# Side-chain changes in a minibinder against Listeria hemin/hemoglobin-binding protein 1

The target, hemin/hemoglobin-binding protein 1 from Listeria monocytogenes serovar 1/2a: ALKDGTYSVDYTVIQGDSDSASMANDYFDKPATVTVNGGKSTVSLQVNHSKWITGLWVEGNAVSVTSKNASSDTRKVSFPVSTLSNPVNAKIKVDIDDDDLNYHHEYQIKLRFDEGSAKALAGAVKSSDNNTTTPATKSDSSNKVTNPKSSDSSQMFLYGIIFVATGAGLILLKRRAIFK

The starting design, a 90-residue minibinder: MITFEEFVDLLERLAAGRASDADKDAIKEYIDGLAASEALREEYRRELAKLPEESKKAKEAMAVLIFFDPFGPKATGETVLEAFSKHLKR

This is the structural model for those sequences.
């Protein structure tokens, strides 16, 4: 169990139903940053190929997007995790669209953190500053979820629609396969 | 075994509806190799990273790559090719 603080932690994205690395693993930059506060862990990491990797849910909750960089096609995300010592359930959405290809799919993955790789970030002076708060006030629970994460549920409907449309298009283009 | 470049050329032929049965067999054989070899999967990801992200070749290669995850240990040339083919706009 990590003490309160901020750490660099290595991790691997693995398949939802095996311990093998996910083919999506390379789209999650390493290491992650983990902030432990009161025994609760919050992970921050960067996703690359952000145009293709369009959704991430960890333990059922859509991640918070904390920054985006269109030039590098990346975004940074943040999310709580219940543990660093066992794989964490997650779901990824992948969207790839092209003249001949229309792939849109969500599927299960897991995040496997290497807790033994945790390295406290040098120069961070958080512990002493963190402890000056006599509980003057708990963080205001201001705005529960104000981020518009409601769009996440609608994406599942898009998969159904796109899959059906792709099937219909396949039938219509059957005679083009013959021209080869 | 065909090369990554040859494989992606075959994928483009398939996506355009111009792949022969022999082309499809070669595609499946290459994918079977990916399923059996972590080293080949690593090479595949490395070669894919060299392609311009928005290129047709990169998108096709990426699509094949991620079709493995839904099948997990059950991924084969047949299952991945079938999944790829179902997502073609035809």
């Amino acid at each position: 169990a990590l003490k309160d603080g901020t750490y660099s932690v290595d991790y691997t994205v693995i398949q939802g139903d095996s311990d093998s690395a996910s083919m999506a693993n390379d789209y999650f930059d390493k290491p992650a940053t983990v902030t432990v506060n009161g025994g609760k862990s919050t992970v921050s990491l960067q996703v690359n190929h952000s145009k293709w990797i369009t959704g991430l849910w960890v333990e059922g909750n859509a991640v918070s997007v904390t920054s985006k960089n269109a030039s590098s096609d990346t975004r940074k995300v943040s999310f709580p995790v219940s543990t660093l010592s066992n794989p964490v359930n997650a779901k990824i959405k992948v969207d790839i669209d092209d003249d001949d290809l229309n792939y849109h799919h969500e599927y299960q993955i897991k995040l496997r953190f290497d807790e033994g790789s945790a390295k406290a970030l040098a120069g961070a002076v958080k512990s002493s500053d963190n402890n000056t708060t006599t509980p003057a006030t708990k963080s205001d629970s201001s705005n529960k979820v104000t981020n518009p994460k409601s769009s996440d549920s609608s994406q599942m409907f898009l998969y159904g629609i796109i899959f059906v449309a792709t099937g219909a298009g396949l039938i219509l283009l059957k005679r083009r396969a013959i021209f080869k | 075994m065909i090369t990554f470049e040859e494989f992606v050329d075959l994928l483009e032929r398939l996506a355009a509806g111009r792949a022969s049965d022999a082309d499809k067999d070669a595609i499946k054989e290459y994918i079977d190799g990916l399923a059996a070899s972590e080293a080949l999967r690593e090479e595949y990801r490395r070669e894919l990273a060299k392609l311009p992200e928005e290129s047709k070749k990169a998108k096709e290669a990426m699509a094949v790559l991620i079709f493995f995850d839904p099948f997990g240990p059950k991924a084969t040339g047949e299952t991945v090719l079938e999944a790829f083919s179902k997502h073609l706009k035809r």

## The site

The target offered a largely nonpolar surface formed by Met23, Tyr27, Trp52, Val94, Ile96, Tyr103 and Tyr107, with an acidic stretch from Asp97 to Asp100 beside it. Helix 4 of the binder lay across this surface, while helix 3 reached target Met23 and Asp26, and helix 5 met target Leu101 to Tyr103.

Every structure described here, and every gain, loss or lack of effect, was estimated by computation rather than measured. Each mutant was made from the best binder so far, called the template, and compared with it.

## A15R

Binder Ala15, in helix 1, only grazed target Asp100. With arginine in its place, predicted affinity rose sharply, and the mutant became the template.

Arg15 formed a salt bridge with target Asp100 and lay against Leu101. The binder also shifted, bringing its Ala63 onto target Tyr103 and giving its Asp69 a hydrogen bond to target Gln15. The long, positive side chain probably helped by reaching an acidic patch that alanine could not use.

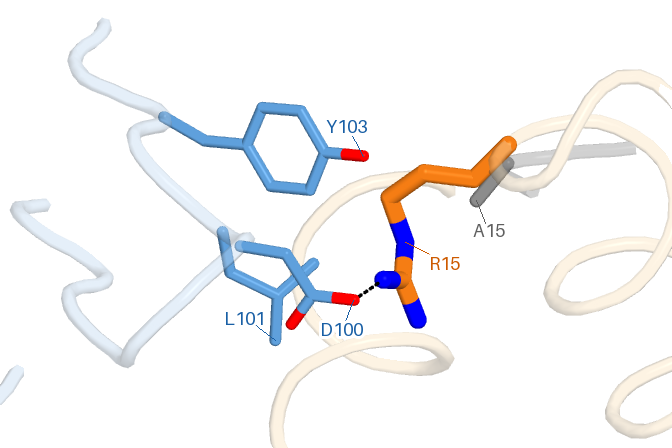
A15R near target Asp100, Leu101 and Tyr103, with the old binder laid onto the new pose, the old side chain gray, the new one orange and target residues blue. Throughout, dashed lines are the polar contacts of just the one model drawn; the text counts only contacts that most of the models share.

## L48I, K56Y and K59Y

Binder Leu48, in helix 3, made marginal contact with target Tyr27. In helix 4, Lys56 formed a salt bridge with target Asp100, while Lys59 formed one with target Asp98 and touched Trp52, Ile96 and Leu101. The predicted effect of the three changes was strongly negative.

The mutant could not be placed reliably on the target. Losing two positive charges beside the acidic stretch was a plausible cause, although no single change could be blamed.

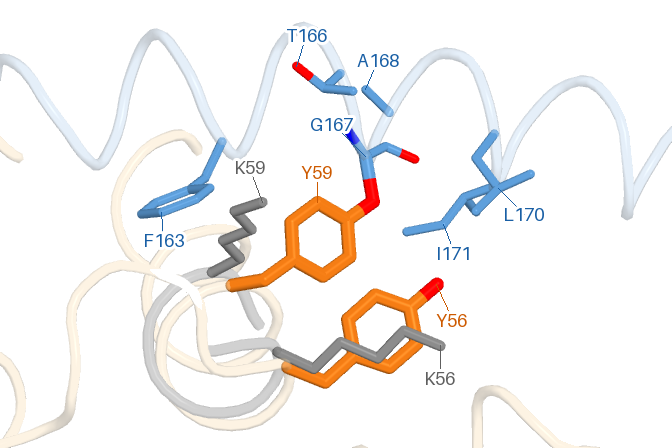
K59Y and K56Y, with the old binder overlaid on the new pose and target Phe163, Thr166, Leu170 and Ile171 among the residues drawn.

## E60L

Binder Glu60, in helix 4, brushed target Leu101 and Tyr103. Leucine was predicted to be very harmful, and the template was kept.

No dependable binding arrangement emerged. The sparse contacts of the glutamate did not explain so large a loss.

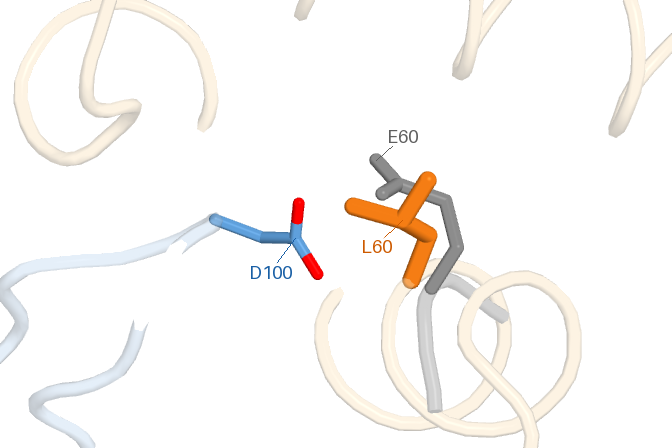
E60L near target Asp100, with the old binder superimposed on the new pose.

## I66T

Binder Ile66, in helix 4, rested against target Val94 and His105. The modelled interaction became much weaker with threonine.

Thr66 instead touched target Tyr103 and hydrogen-bonded to it. The binder moved, and its Tyr44 and Arg45 left target Met23. In this template, the smaller, more polar side chain may have given up packing that the new bond could not replace.

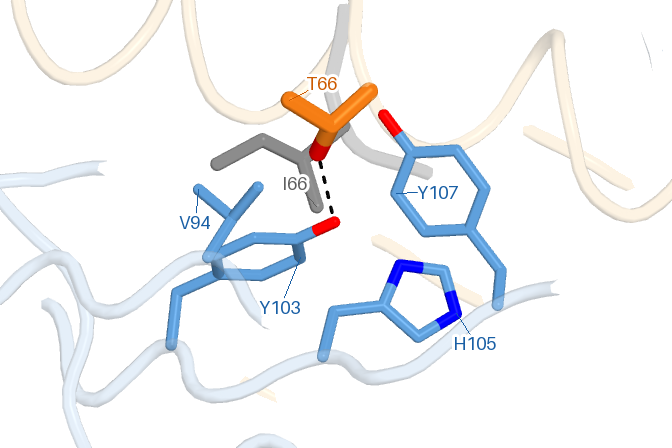
I66T among target Val94, Tyr103, His105 and Tyr107, with the old binder overlaid on the new pose.

## H87Y

Binder His87, in helix 5, hydrogen-bonded to the backbone of target Asn102 and leaned on Tyr103. Tyrosine was predicted to destabilize the complex greatly, so it was not kept.

Tyr87 bonded to the target backbone at Asn102 and His104 and touched Tyr103 and Val164. The binder shifted, and its Lys59 lost contact with target Trp52. The local contacts offered no clear reason for the result: an added hydrogen bond did not guarantee a better prediction.

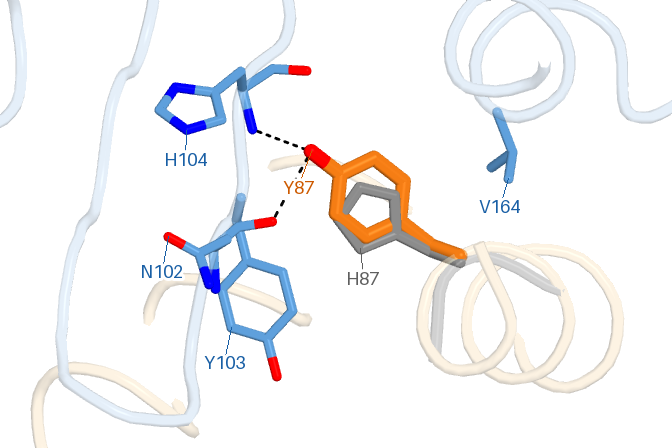
H87Y with target Asn102, Tyr103, His104 and Val164, the old binder superimposed on the new pose.

## P70D

Binder Pro70, in helix 4, sat against the rings of target His105 and Tyr107. Predicted affinity fell when it became aspartate.

Asp70 kept both contacts and added a hydrogen bond to target His105. However, the binder shifted, its Lys56 lost the salt bridge to target Asp100, and its Lys59 left target Trp52. These distant losses may have outweighed the local gain.

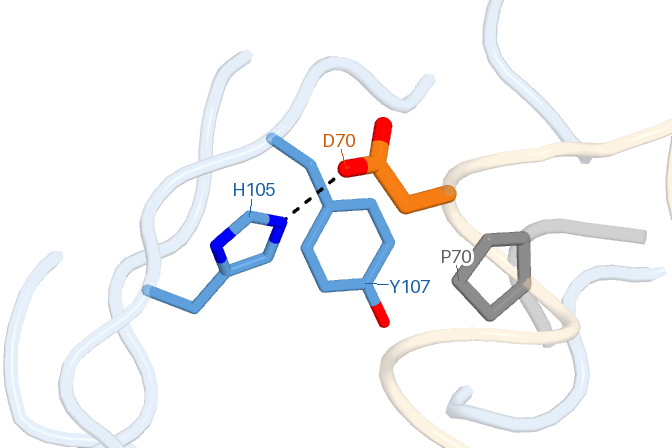
P70D beside target His105 and Tyr107.

## F68H

Binder Phe68, in helix 4, lay against target Met23. Histidine had a large negative predicted effect.

The position of the mutant on the target was uncertain. Methionine packs well with aromatic rings, and the smaller, more polar histidine may have been a poorer partner or disturbed the binder's own packing.

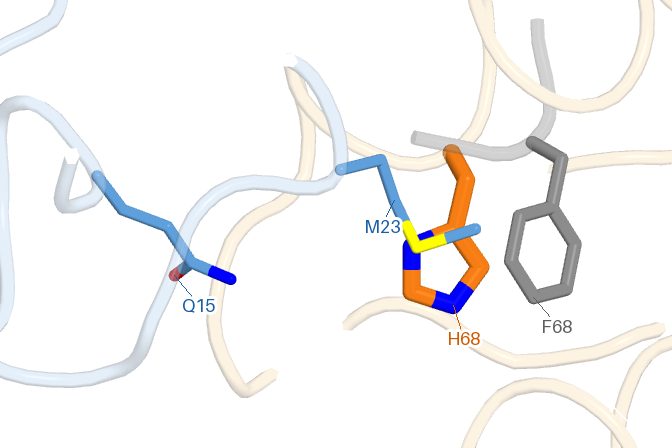
F68H with target Gln15 and Met23.

## P70S

Binder Pro70, still in contact with target His105 and Tyr107, was changed to serine. The modelled interaction got weaker.

Ser70 hydrogen-bonded to target His105 and touched Tyr107. As with aspartate, the binder moved, losing packing between its Arg45 and target Asp26 and between its Lys59 and target Trp52. The rigid proline may have helped to seat this version of helix 4.

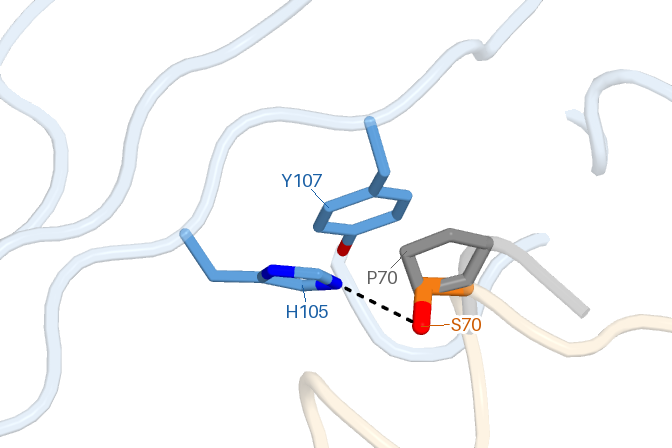
P70S next to target His105 and Tyr107.

## P70Y

Tyrosine put a large aromatic ring where binder Pro70 had met target His105 and Tyr107. Predicted affinity dropped steeply, leaving the A15R mutant as the template.

Tyr70 touched neither ring and lay instead on target Phe157, in the hydrophobic stretch near the C-terminus. The binder shifted and lost salt bridges from its Arg45 and Lys56. Tyrosine was probably too bulky for the space that proline had filled.

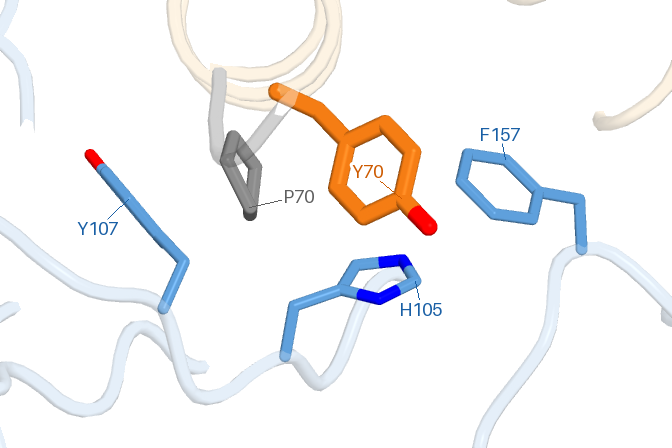
P70Y with target His105, Tyr107 and Phe157.

## I66T, F67E and P70D

Three neighbours in binder helix 4 changed together. Ile66 had touched target Val94 and His105, Phe67 had no consistent partner, and Pro70 had touched target His105 and Tyr107. The predicted effect was slightly positive, and all three changes entered the template.

Thr66 nestled among target Met23, Val94, Tyr103 and Tyr107. Glu67 hydrogen-bonded to target Tyr103, and Asp70 to target His105. I66T and P70D had each been predicted to be harmful alone, so their effects depended on context. The three polar residues may have suited the shifted pose as a set, but F67E was never tested alone and could not be given the credit.

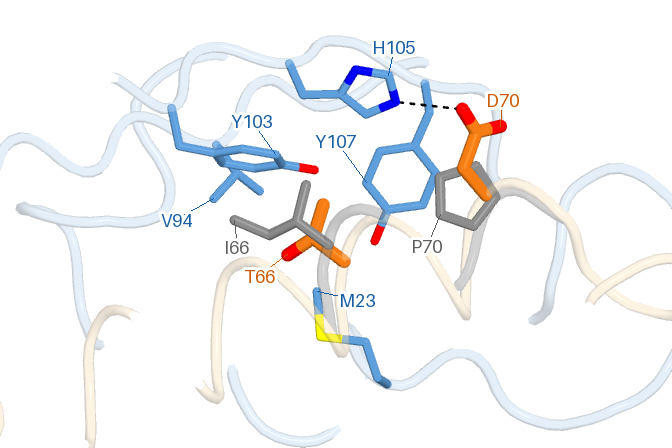
I66T and P70D with target Met23, Val94, Tyr103, His105 and Tyr107, the old binder overlaid on the new pose.

## L65A

Binder Leu65, in helix 4, was in contact with target Met23. Trimming it to alanine was predicted to stabilize the complex, and this mutant became the template.

Ala65 still touched target Met23, and binder Tyr44 and Phe68 now reached it again. The smaller side chain probably made room for the two rings to close around the methionine.

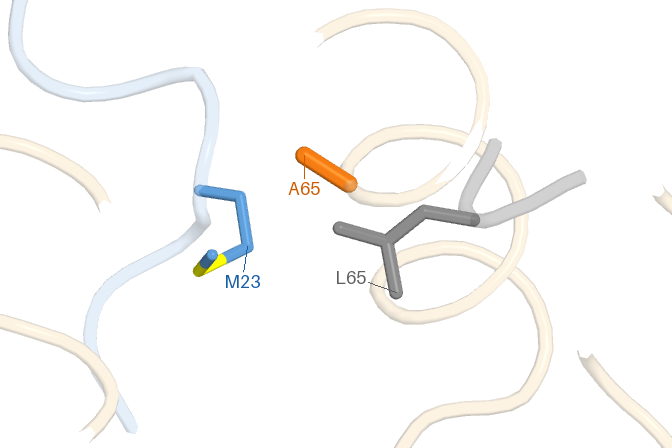
L65A beside target Met23.

## K56Y

In this template, binder Lys56 formed salt bridges with target Asp98, Asp99 and Asp100. Tyrosine was predicted to be harmless but of no real benefit, and it was not carried forward.

Tyr56 lay along the same three target residues, hydrogen-bonding to Asp98 and to the backbone of Asp99 and Asp100. These contacts apparently made up for the lost charge pairing.

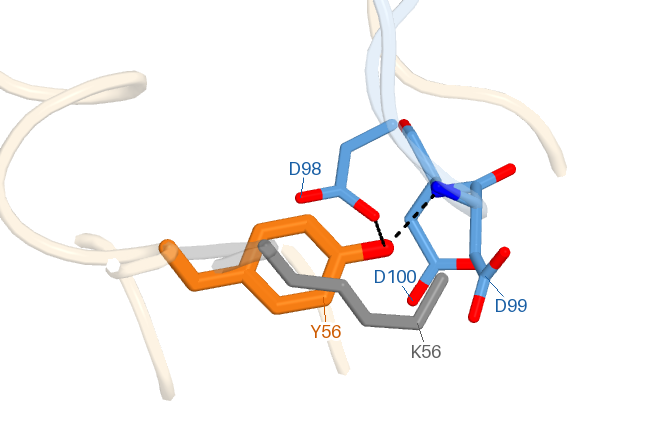
K56Y with target Asp98, Asp99 and Asp100.

## A58F

Binder Ala58, in helix 4, touched target Trp52. Phenylalanine left predicted affinity about level, so alanine stayed.

Phe58 reached target Tyr27 and His49 instead, while binder Glu53 lost its packing against target Trp52 and binder Lys59 its bond to the backbone of target Asp97. The larger ring seemed to trade one set of contacts for another.

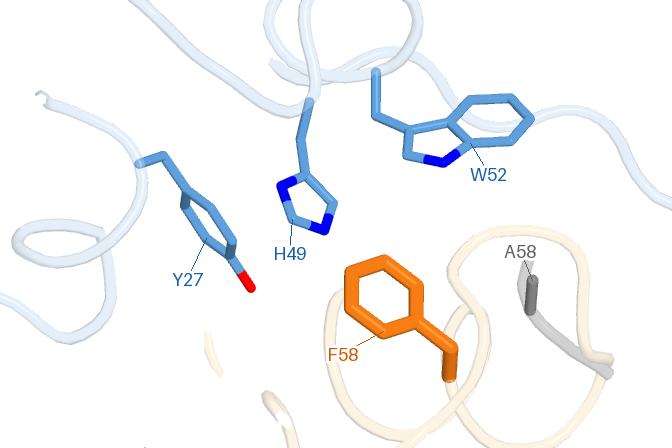
A58F among target Tyr27, His49 and Trp52.

## K59R

Binder Lys59 lay along target Ile96, hydrogen-bonded to the backbone of Asp97 and formed a salt bridge with Asp98. Arginine weakened the modelled interaction severely.

No reliable pose was found. Because the charge was preserved, the shape of lysine probably mattered: its compact amino group may have fitted where the broad guanidinium group could not. The earlier mutant containing K59Y was consistent with this reading.

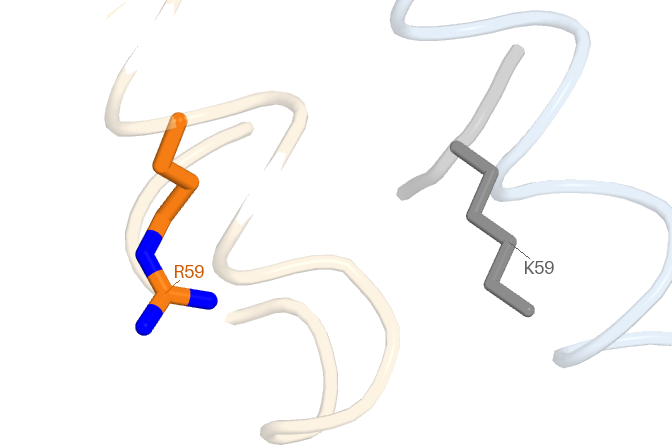
Close-up of K59R, with the old binder laid onto the new pose.

## E42R, K57R and H87Y

Binder Glu42, in helix 3, and Lys57, in helix 4, had no lasting contact with the target, whereas His87 bonded to the backbone of target Asn102 and touched Tyr103. Together the changes had a roughly neutral predicted effect, and the template stood.

Neither arginine found a steady partner. Tyr87 kept the main-chain bond to target Asn102 and the contact with Tyr103, and hydrogen-bonded to His105. H87Y alone had been predicted to be very harmful in an earlier template, so either the newer interface or the accompanying changes may have accommodated it.

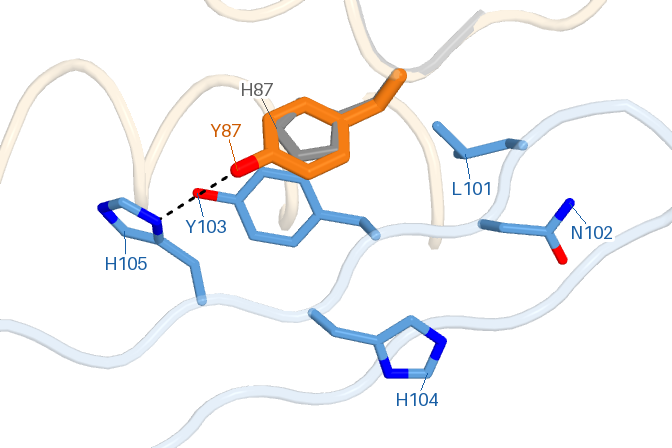
H87Y alongside target residues Leu101 to His105.

## D9E, K59R and H87E

Binder Asp9, in helix 1, had no regular target partner. Binder Lys59 engaged target Ile96 to Asp98, and binder His87 engaged target Asn102 and Tyr103. The combination was predicted to be strongly destabilizing and was set aside.

The model gave no trustworthy placement. K59R had behaved this way alone and could have accounted for the loss, leaving the effects of D9E and H87E unknown.

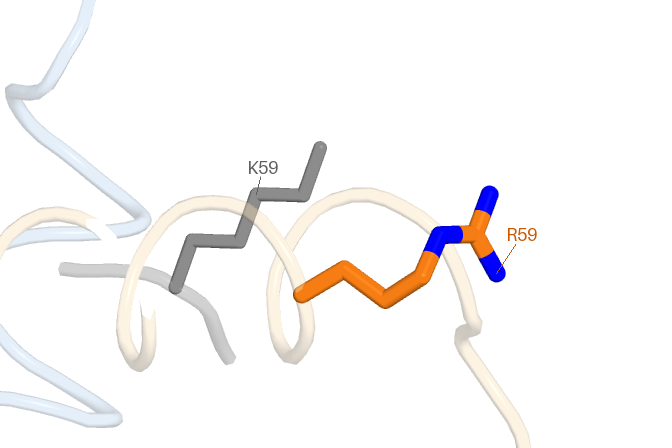
K59R in the triple mutant, with the old binder superimposed on the new pose.

## The final design and what the target favored

The best design carried A15R, L65A, I66T, F67E and P70D. Its interface was modelled with confidence, and its predicted interaction was much stronger than that of the starting design.

Its sequence: MITFEEFVDLLERLRAGRASDADKDAIKEYIDGLAASEALREEYRRELAKLPEESKKAKEAMAVATEFDDFGPKATGETVLEAFSKHLKR

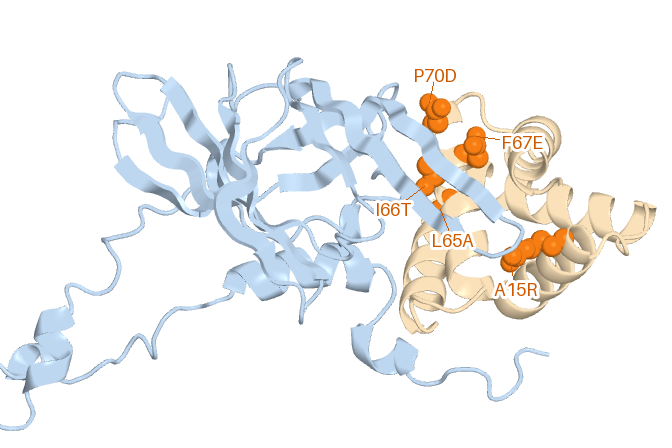
The whole final complex, with the target pale blue, the binder pale orange and side chains that differ from the start as orange spheres.

The predictions favored positive charge facing target Asp98 to Asp100, especially arginine at binder position 15 and lysine at 59. Position 56 accepted either lysine or a hydrogen-bonding tyrosine. Around target Met23, they favored a small residue at binder position 65, with phenylalanine retained at 68. Facing target Tyr103, His105 and Tyr107, binder Thr66, Glu67 and Asp70 were slightly preferred as a group.

Binder Met62 covered target Tyr27, Trp52, Val94 and Ile96, and binder Asp69 hydrogen-bonded to target Gln15, Ser22, Tyr107 and the backbone of Met23. Both looked central to the interface, although neither was varied. Histidine was the safer choice at binder position 87, which paired with the backbone of target Asn102.

The predictions argued against replacing binder Lys59, even with arginine, and against leucine at 60, histidine at 68, serine or tyrosine at 70, and making I66T or P70D alone. They tended to favor side chains that suited their own patch of the target while keeping the rest of the interface well seated.